# Side-chain replacements at the interface of a nanobody and a STAS domain

Target, a STAS domain-containing protein from *Iodobacter*: MSLLLEHHNGQTLARLQGELTIFNVAEAQDDLLNLLNHDEVIIDLSEVSELDSCGAQLLAILQAEAINTGKSIALFTLDPAMKHTFQNLGVMVCSKLPTEAHHDGS

Starting nanobody: QVQLQESGGGLVQAGGSLRLSCAASGSTSSFFRMGWYRQAPGKQRELLASISDSGSPYYADSVKDRFTISRDNAKNTVYLQINSLKPEDTAVYYCNSALLLAGPYVEEYWGQGTQVTVSS

Folding the sequences together gives this model.
């Protein structure tokens, strides 16, 4: 598993590549936790070749820790099967596009 | 307004090849990811391949030996070369693109789809 940071439109994008599974979550944990050094990060899972329940749980823990420290980690995937894996594990994933809430004057 | 237009579908015999194209218009920003999906009647839509703005591809295992994704950032266009076509590749093929918005938000855009029909 590799992690590459990029900047797009002022946003930090973290690209994950390879597998995030029970066989490597311990090795991946420090790199993923370092993402909490940023106030806002989008994790791009588009090049993750395999994600199991252990990998999904690590991402859920990371997102929860961001919330607890006043930060934001959003997950992005194009793969419907990966979205289904998150749903089946009962893991909360924030990869949706927002509506135009600011236009509503709230 | 972002719009995606697919082309290159059609009827082809098994063993043949097609090159699908998808041109995006209406954005001054580069899409950080563009991709191809397909959906056969009665089946769920599946991701086939995607490619980053730096040219880094992803392929589903089912197609990675036969399909090649590429993109031309100057034209905001993504391509899918589909080789060694089989009747089970018959589906509507959809283009997708992803744009980063202000804040940690992604907006996805979809084309109308192009039919690929593979006869034996």
């Amino acid at each position: 598993m590799s992690l590459l940071l990029e900047h797009h439109n002022g946003q930090t994008l973290a690209r994950l590549q390879g597998e995030l599974t029970i066989f490597n979550v311990a090795e991946a944990q420090d790199d993923l936790l370092n993402l909490l050094n940023h106030d806002e990060v989008i994790i791009d899972l588009s090049e993750v070749s395999e994600l199991d329940s252990c990998g999904a749980q690590l991402l859920a823990i990371l997102q929860a820790e961001a919330i607890n420290t006043g930060k934001s980690i959003a997950l992005f995937t194009l793969d419907p099967a990966m979205k289904h894996t998150f749903q089946n594990l009962g893991v909360m994933v924030c990869s949706k596009l927002p509506t135009e809430a600011h236009h509503d004057g709230s | 307004q972002v719009q995606l237009q697919e082309s290159g579908g059609g009827l082809v015999q098994a063993g043949g090849s097609l090159r699908l194209s998808c041109a995006a218009s209406g954005s001054t920003s580069s899409f950080f990811r563009m991709g191809w999906y397909r959906q056969a009647p009665g089946k769920q839509r599946e991701l086939l391949a995607s490619i980053s703005d730096s040219g880094s591809p992803y392929y589903a295992d089912s197609v990675k030996d036969r399909f090649t994704i590429s993109r031309d950032n100057a034209k905001n266009t993504v391509y899918l070369q589909i080789n060694s076509l089989k009747p089970e590749d018959t589906a509507v093929y959809y283009c997708n693109s992803a744009l980063l918005l202000a804040g940690p938000y992604v907006e996805e855009y979809w084309g109308q789809g192009t039919q690929v029909t593979v006869s034996s």

## The site

The nanobody initially lies across the target's strands and adjoining loops. Its F32, A98, V106 and E108 gather around target F76, while its R33, S56 and Y58 meet target E47. Numbering is sequential along each chain, rather than following an antibody scheme.

Nothing here is measured in a laboratory: all structures are predicted, and each effect is judged from the computed interface. Every variant is compared with the parent, the best design up to that point, and replacements are always in the nanobody.

## The loops facing the target's strands

F32Y+Y105P is predicted to be severely damaging. In the parent, F32 rests against target L13 and F76, and Y105 against target P98; the variant cannot be placed reliably. A hydroxyl may suit the nonpolar patch poorly, or proline may distort CDR3, but the two effects cannot be separated.

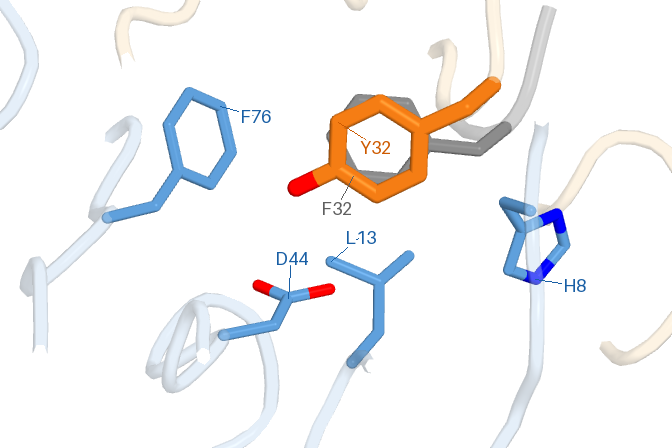
F32Y near target H8, L13, D44 and F76, with the old side chain gray, the new one orange and target residues blue. Only one of the repeated predictions is pictured each time, with dashes for its possible hydrogen bonds; only those that persist from model to model count as bonds in the text.

P104K is predicted to be tolerated. Lysine keeps proline's contact with target I42 and adds a hydrogen bond to target S72, while the backbone bond from nanobody G103 to target Q11 disappears. Gains and losses may cancel, and the parent is retained.

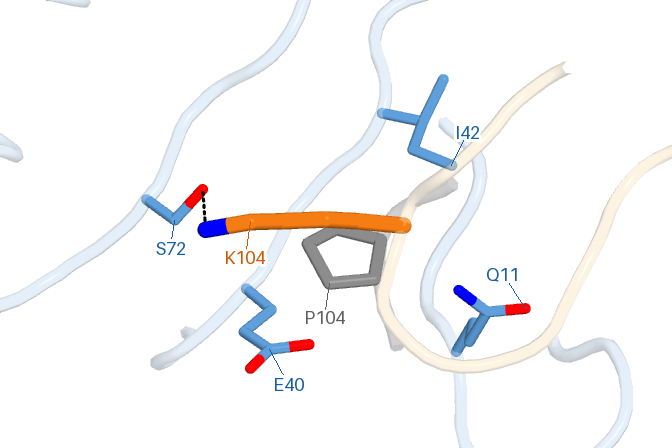
P104K beside target Q11, E40, I42 and S72.

With S52Q+E107W, computed binding goes down sharply. S52 originally donates or accepts a hydrogen bond at target R15, and E107 grazes target L97. The variant adopts a different pose, with Q52 against target L36 and W107 making no consistent contact. Either larger side chain could be incompatible with the original arrangement.

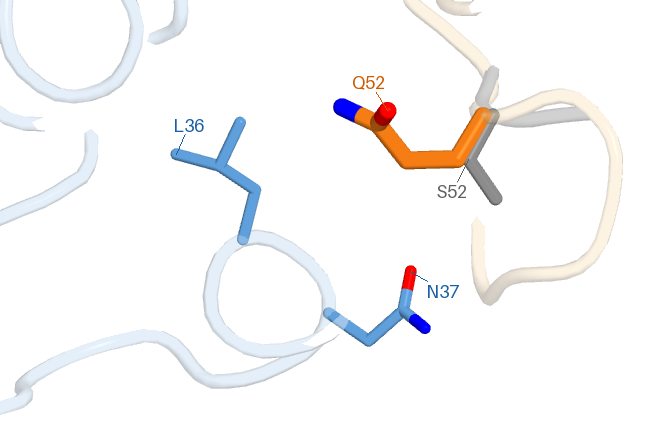
S52Q near target L36 and N37, with the old binder superposed on the new pose.

L100D+E108V underperforms badly in silico. The parent's L100 contacts target H8 and its E108 contacts target F76, but the variant has no dependable pose. Replacing leucine with a short, charged side chain is a plausible cost, although valine may also contribute.

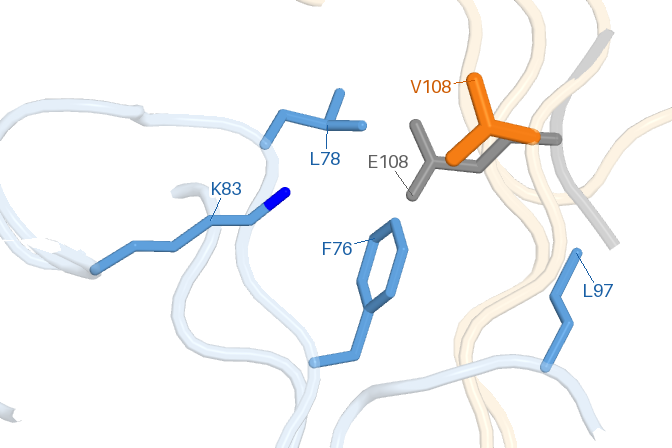
E108V near target F76, L78, K83 and L97, with the variant superposed on the parent's pose.

Y105Q+V106I leaves computed binding essentially unchanged. Glutamine gives up tyrosine's contact with target P98, whereas isoleucine preserves valine's contact with target F76 and also reaches target C94. Position 106 appears to have room for a slightly larger aliphatic group. Neither replacement is carried forward.

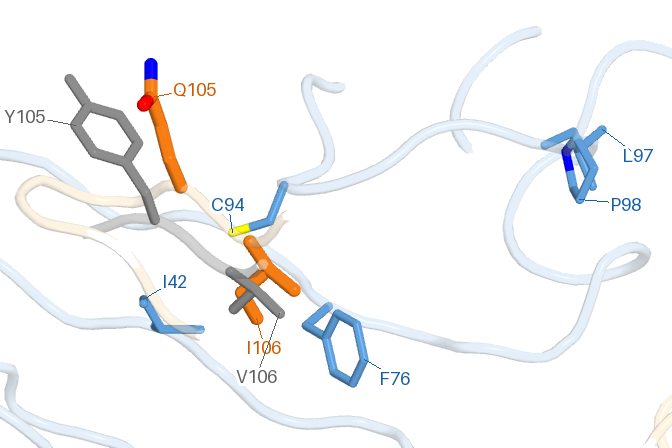
V106I and Y105Q among target I42, F76, C94, L97 and P98.

Y105S alone is likewise predicted to be tolerated, and is not kept. Serine leaves target P98 and only brushes target I42. Elsewhere, nanobody Y58 loses its contacts with target S46 and E47, and nanobody E108 gains a hydrogen bond to target S95. The aromatic ring at 105 seems dispensable in this parent.

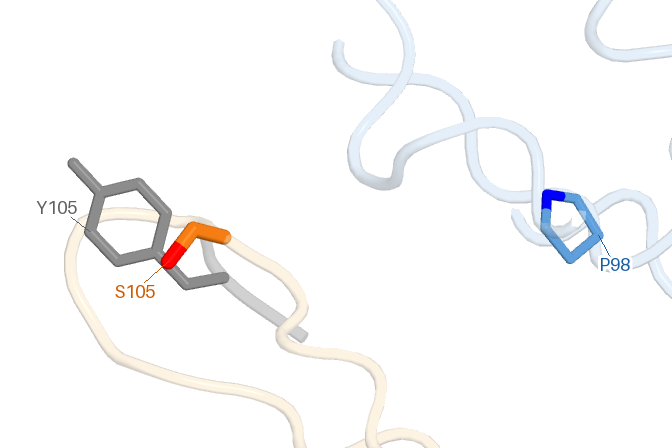
Y105S beside target P98.

## The S46–E47 loop and the neighboring strands

S50I is predicted to diminish binding. Serine lies at the margin of target S46 and L78, whereas isoleucine presses against S46. Nanobody R33 loses its contacts with target S46 and E47, exchanging its E47 salt bridge for one with target D44. A branched, nonpolar group may crowd this polar loop.

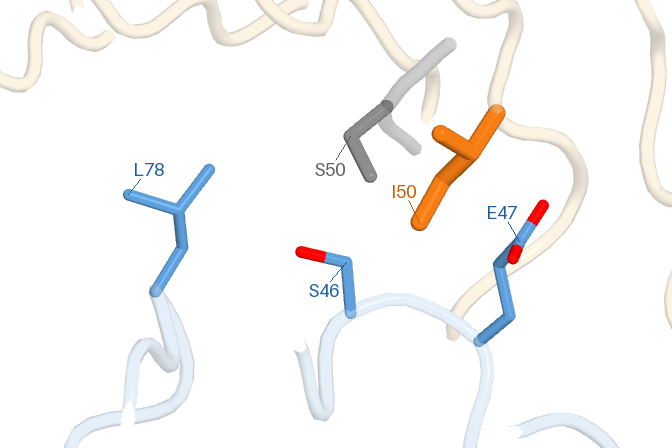
S50I beside target S46, E47 and L78.

F32D+A98G is predicted to be highly damaging. Both original residues contact target F76, with F32 also covering target L13, and the model finds no convincing placement without them. The pair removes nonpolar surface and introduces a charge at a hydrophobic patch, which could explain the result without singling out either replacement.

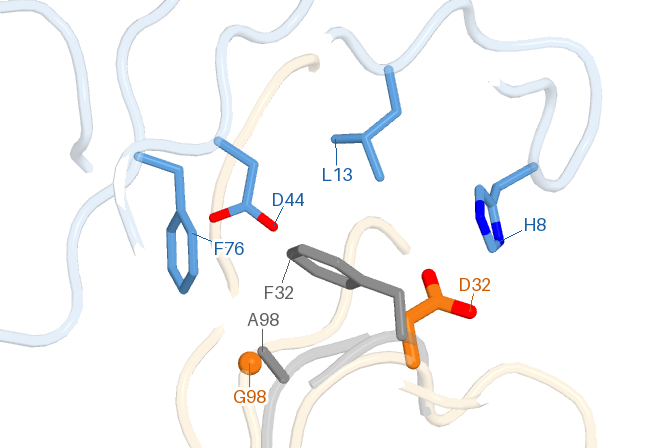
F32D and A98G near target H8, L13, D44 and F76, with the variant superposed on the parent's pose.

Computed binding goes down with Y58R+Y105F. Tyrosine 58 spans target S46 and E47, but arginine contacts only E47. F105 leaves target P98 and makes just a glancing contact with target I42. Since position 105 has already accepted serine, suspicion falls more on the arginine.

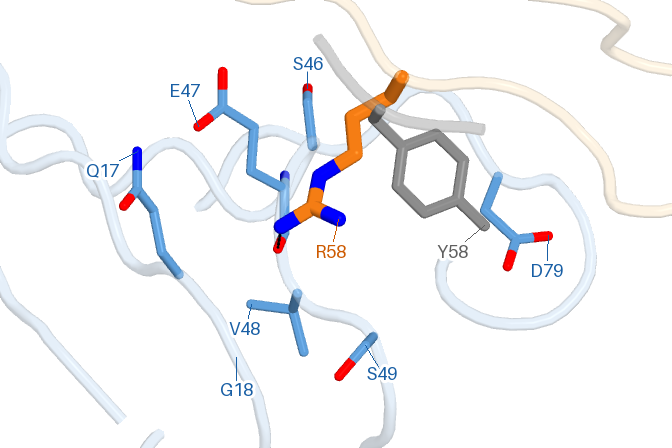
Y58R near target Q17, S46, E47, S49 and D79.

P57S+P104S is predicted to be neutral, so the parent stands. Position 57 remains peripheral to target E47. S104 keeps the contact with target I42 and adds a hydrogen bond to target E40, while nanobody G103 loses its bond to target Q11. As with lysine, a new polar contact from 104 comes with no net gain.

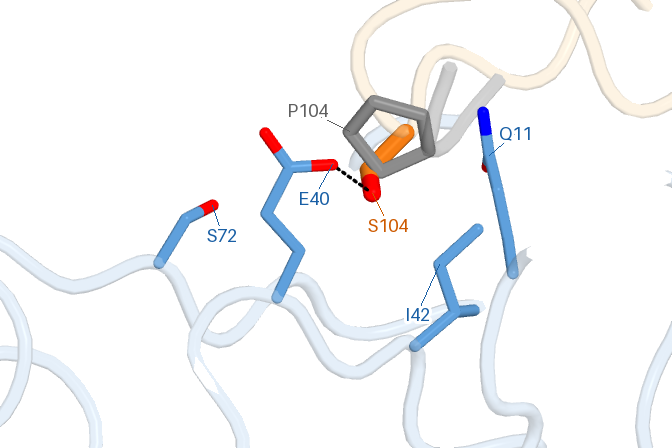
P104S beside target Q11, E40, I42 and S72.

Y58R by itself underperforms in silico, showing that it suffices for a predicted loss. Arginine again contacts target E47 without forming a salt bridge, and the contact with target S46 is gone. That contact also vanishes in tolerated variants, so it does not explain the result; a flat ring may simply fit here better than a flexible cation.

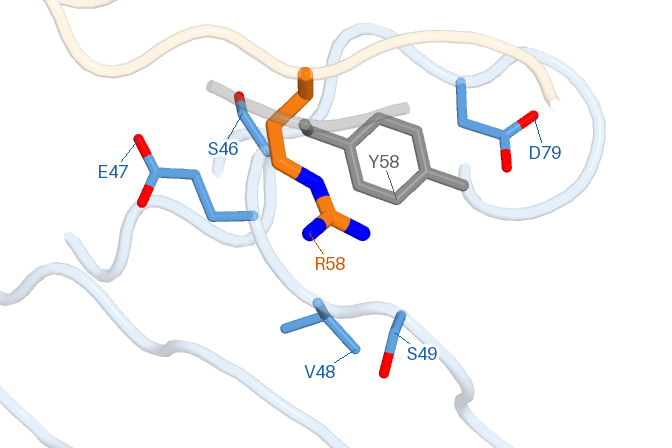
Y58R near target S46, E47, V48, S49 and D79.

## CDR3 and the surrounding interface

A102P+G103F is predicted to boost binding, and becomes the parent. Position 102 remains marginal to target Q11. Glycine 103 offers a backbone hydrogen bond to Q11; phenylalanine keeps it and adds contacts with target E40, V41, I42, S72, I73, A74 and M92. Nanobody P104 and V106 also form backbone-to-backbone hydrogen bonds with target S95, although nanobody Y37 leaves target L78 and P80. The ring probably covers nonpolar surface that glycine cannot reach, and proline may stiffen the loop, but neither is tested alone.

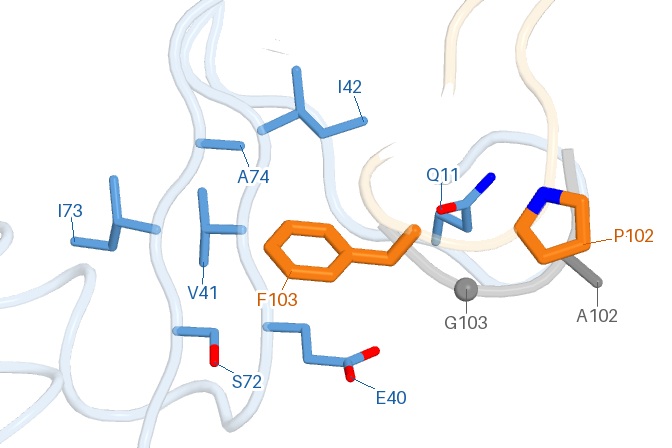
G103F and A102P against target Q11, E40, V41, I42, S72, I73 and A74.

On this parent, P104L+Y105S is predicted to be tolerated but is not adopted. Proline's backbone bond to target S95 gives way to one from leucine to target Q11. Leucine also contacts target E40, V41, I42, S72 and A74, a surface F103 already occupies in the parent. Serine abandons tyrosine's contacts with target K96, L97 and P98, merely skimming target C94. The contacts appear redistributed rather than improved.

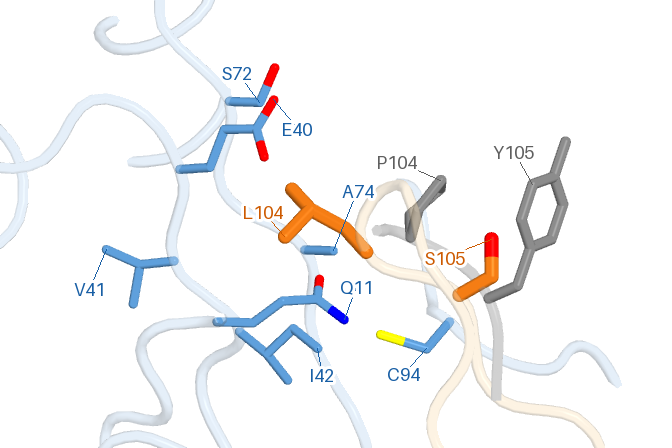
P104L and Y105S near target Q11, E40, I42, S72, A74 and C94.

E108Y is predicted to be advantageous and is carried forward. Glutamate in this parent forms a salt bridge with target K83; tyrosine instead lies against target F76, L78 and K96. An aromatic ring plausibly suits these nonpolar groups, including lysine's hydrocarbon stem, well enough to outweigh the lost ion pair. Nanobody R33 also moves away from the like charge of target R15, gaining a salt bridge with target D44 and a hydrogen bond to target S46.

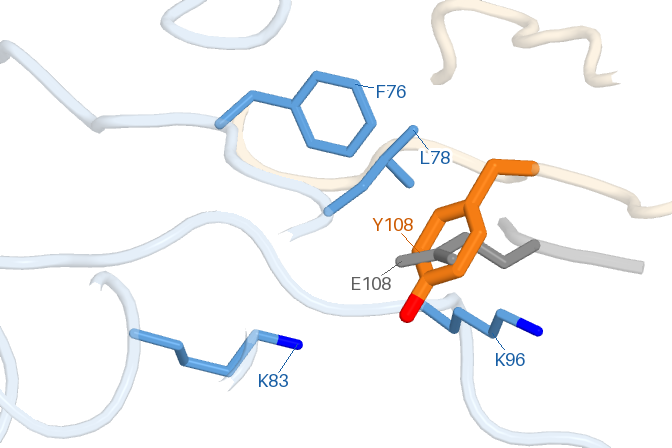
E108Y among target F76, L78, K83 and K96.

L101R+E107D outperforms the parent in silico and replaces it. Like leucine, R101 contacts target L97 and hydrogen-bonds through its backbone to target Q11. D107 keeps glutamate's bond to the backbone of target L97 but loses contact with target K96. Nanobody Y108 gains a hydrogen bond to target K83, while nanobody P104 loses its bond to target S95. These small shifts do not clearly explain the gain or assign it to either replacement.

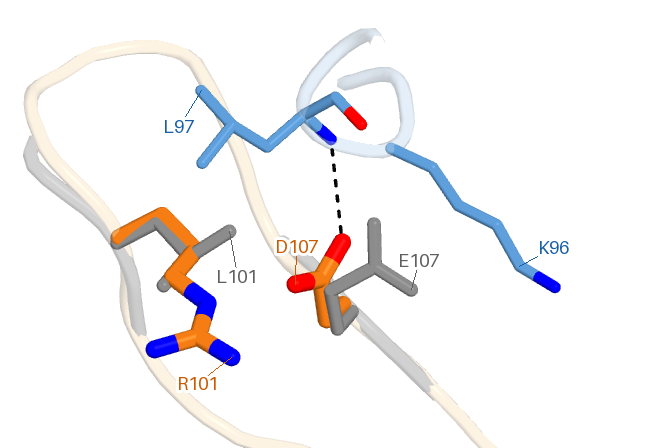
L101R and E107D beside target K96 and L97.

F32R+S50F is predicted to diminish binding drastically and is discarded. In the parent, F32 contacts target H8, L13 and F76, and S50 hydrogen-bonds to target E47; the variant yields no trustworthy complex. Charge at the hydrophobic patch and bulk beside the polar loop are both plausible causes.

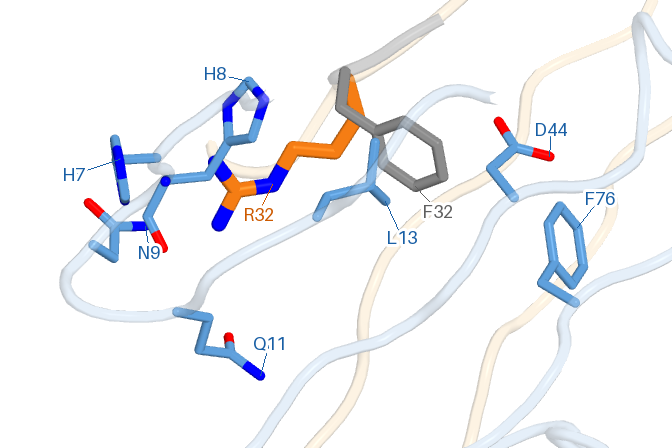
F32R near target H8, L13, D44 and F76, with the variant superposed on the parent's pose.

## Requirements of the interface

The best design combines L101R+A102P+G103F+E107D+E108Y. It far outperforms the starting nanobody in silico, with a confidently predicted interface.

Final nanobody: QVQLQESGGGLVQAGGSLRLSCAASGSTSSFFRMGWYRQAPGKQRELLASISDSGSPYYADSVKDRFTISRDNAKNTVYLQINSLKPEDTAVYYCNSALLRPFPYVDYYWGQGTQVTVSS

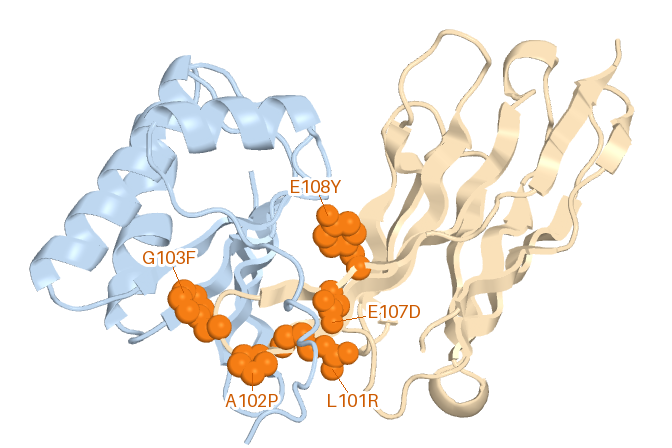
The final complex, with the target pale blue, the binder pale orange and side chains that differ from the start as orange spheres.

The predictions favor nonpolar coverage of the target's strands. Nanobody F32, A98, V106 and Y108 surround target F76, with tyrosine preferred over glutamate at 108. F103, introduced together with P102, covers the surface around target I42, A74 and M92. Hydrogen bonds tie nanobody R101 to target Q11, and nanobody V106 and D107 to the backbone of target S95 and L97.

At target D44, S46 and E47, the predictions favor keeping the nanobody's R33, a small polar residue at 50 and tyrosine at 58. Nanobody positions 104 and 105 accept varied side chains, without computed benefit.

The clearest replacements to avoid are S50I and Y58R. Every variant altering F32 also fares very poorly, as do S52Q+E107W and L100D+E108V. Because these are all paired changes, preserving F32, S52 and L100 is a prudent reading of the predictions rather than an individually demonstrated requirement.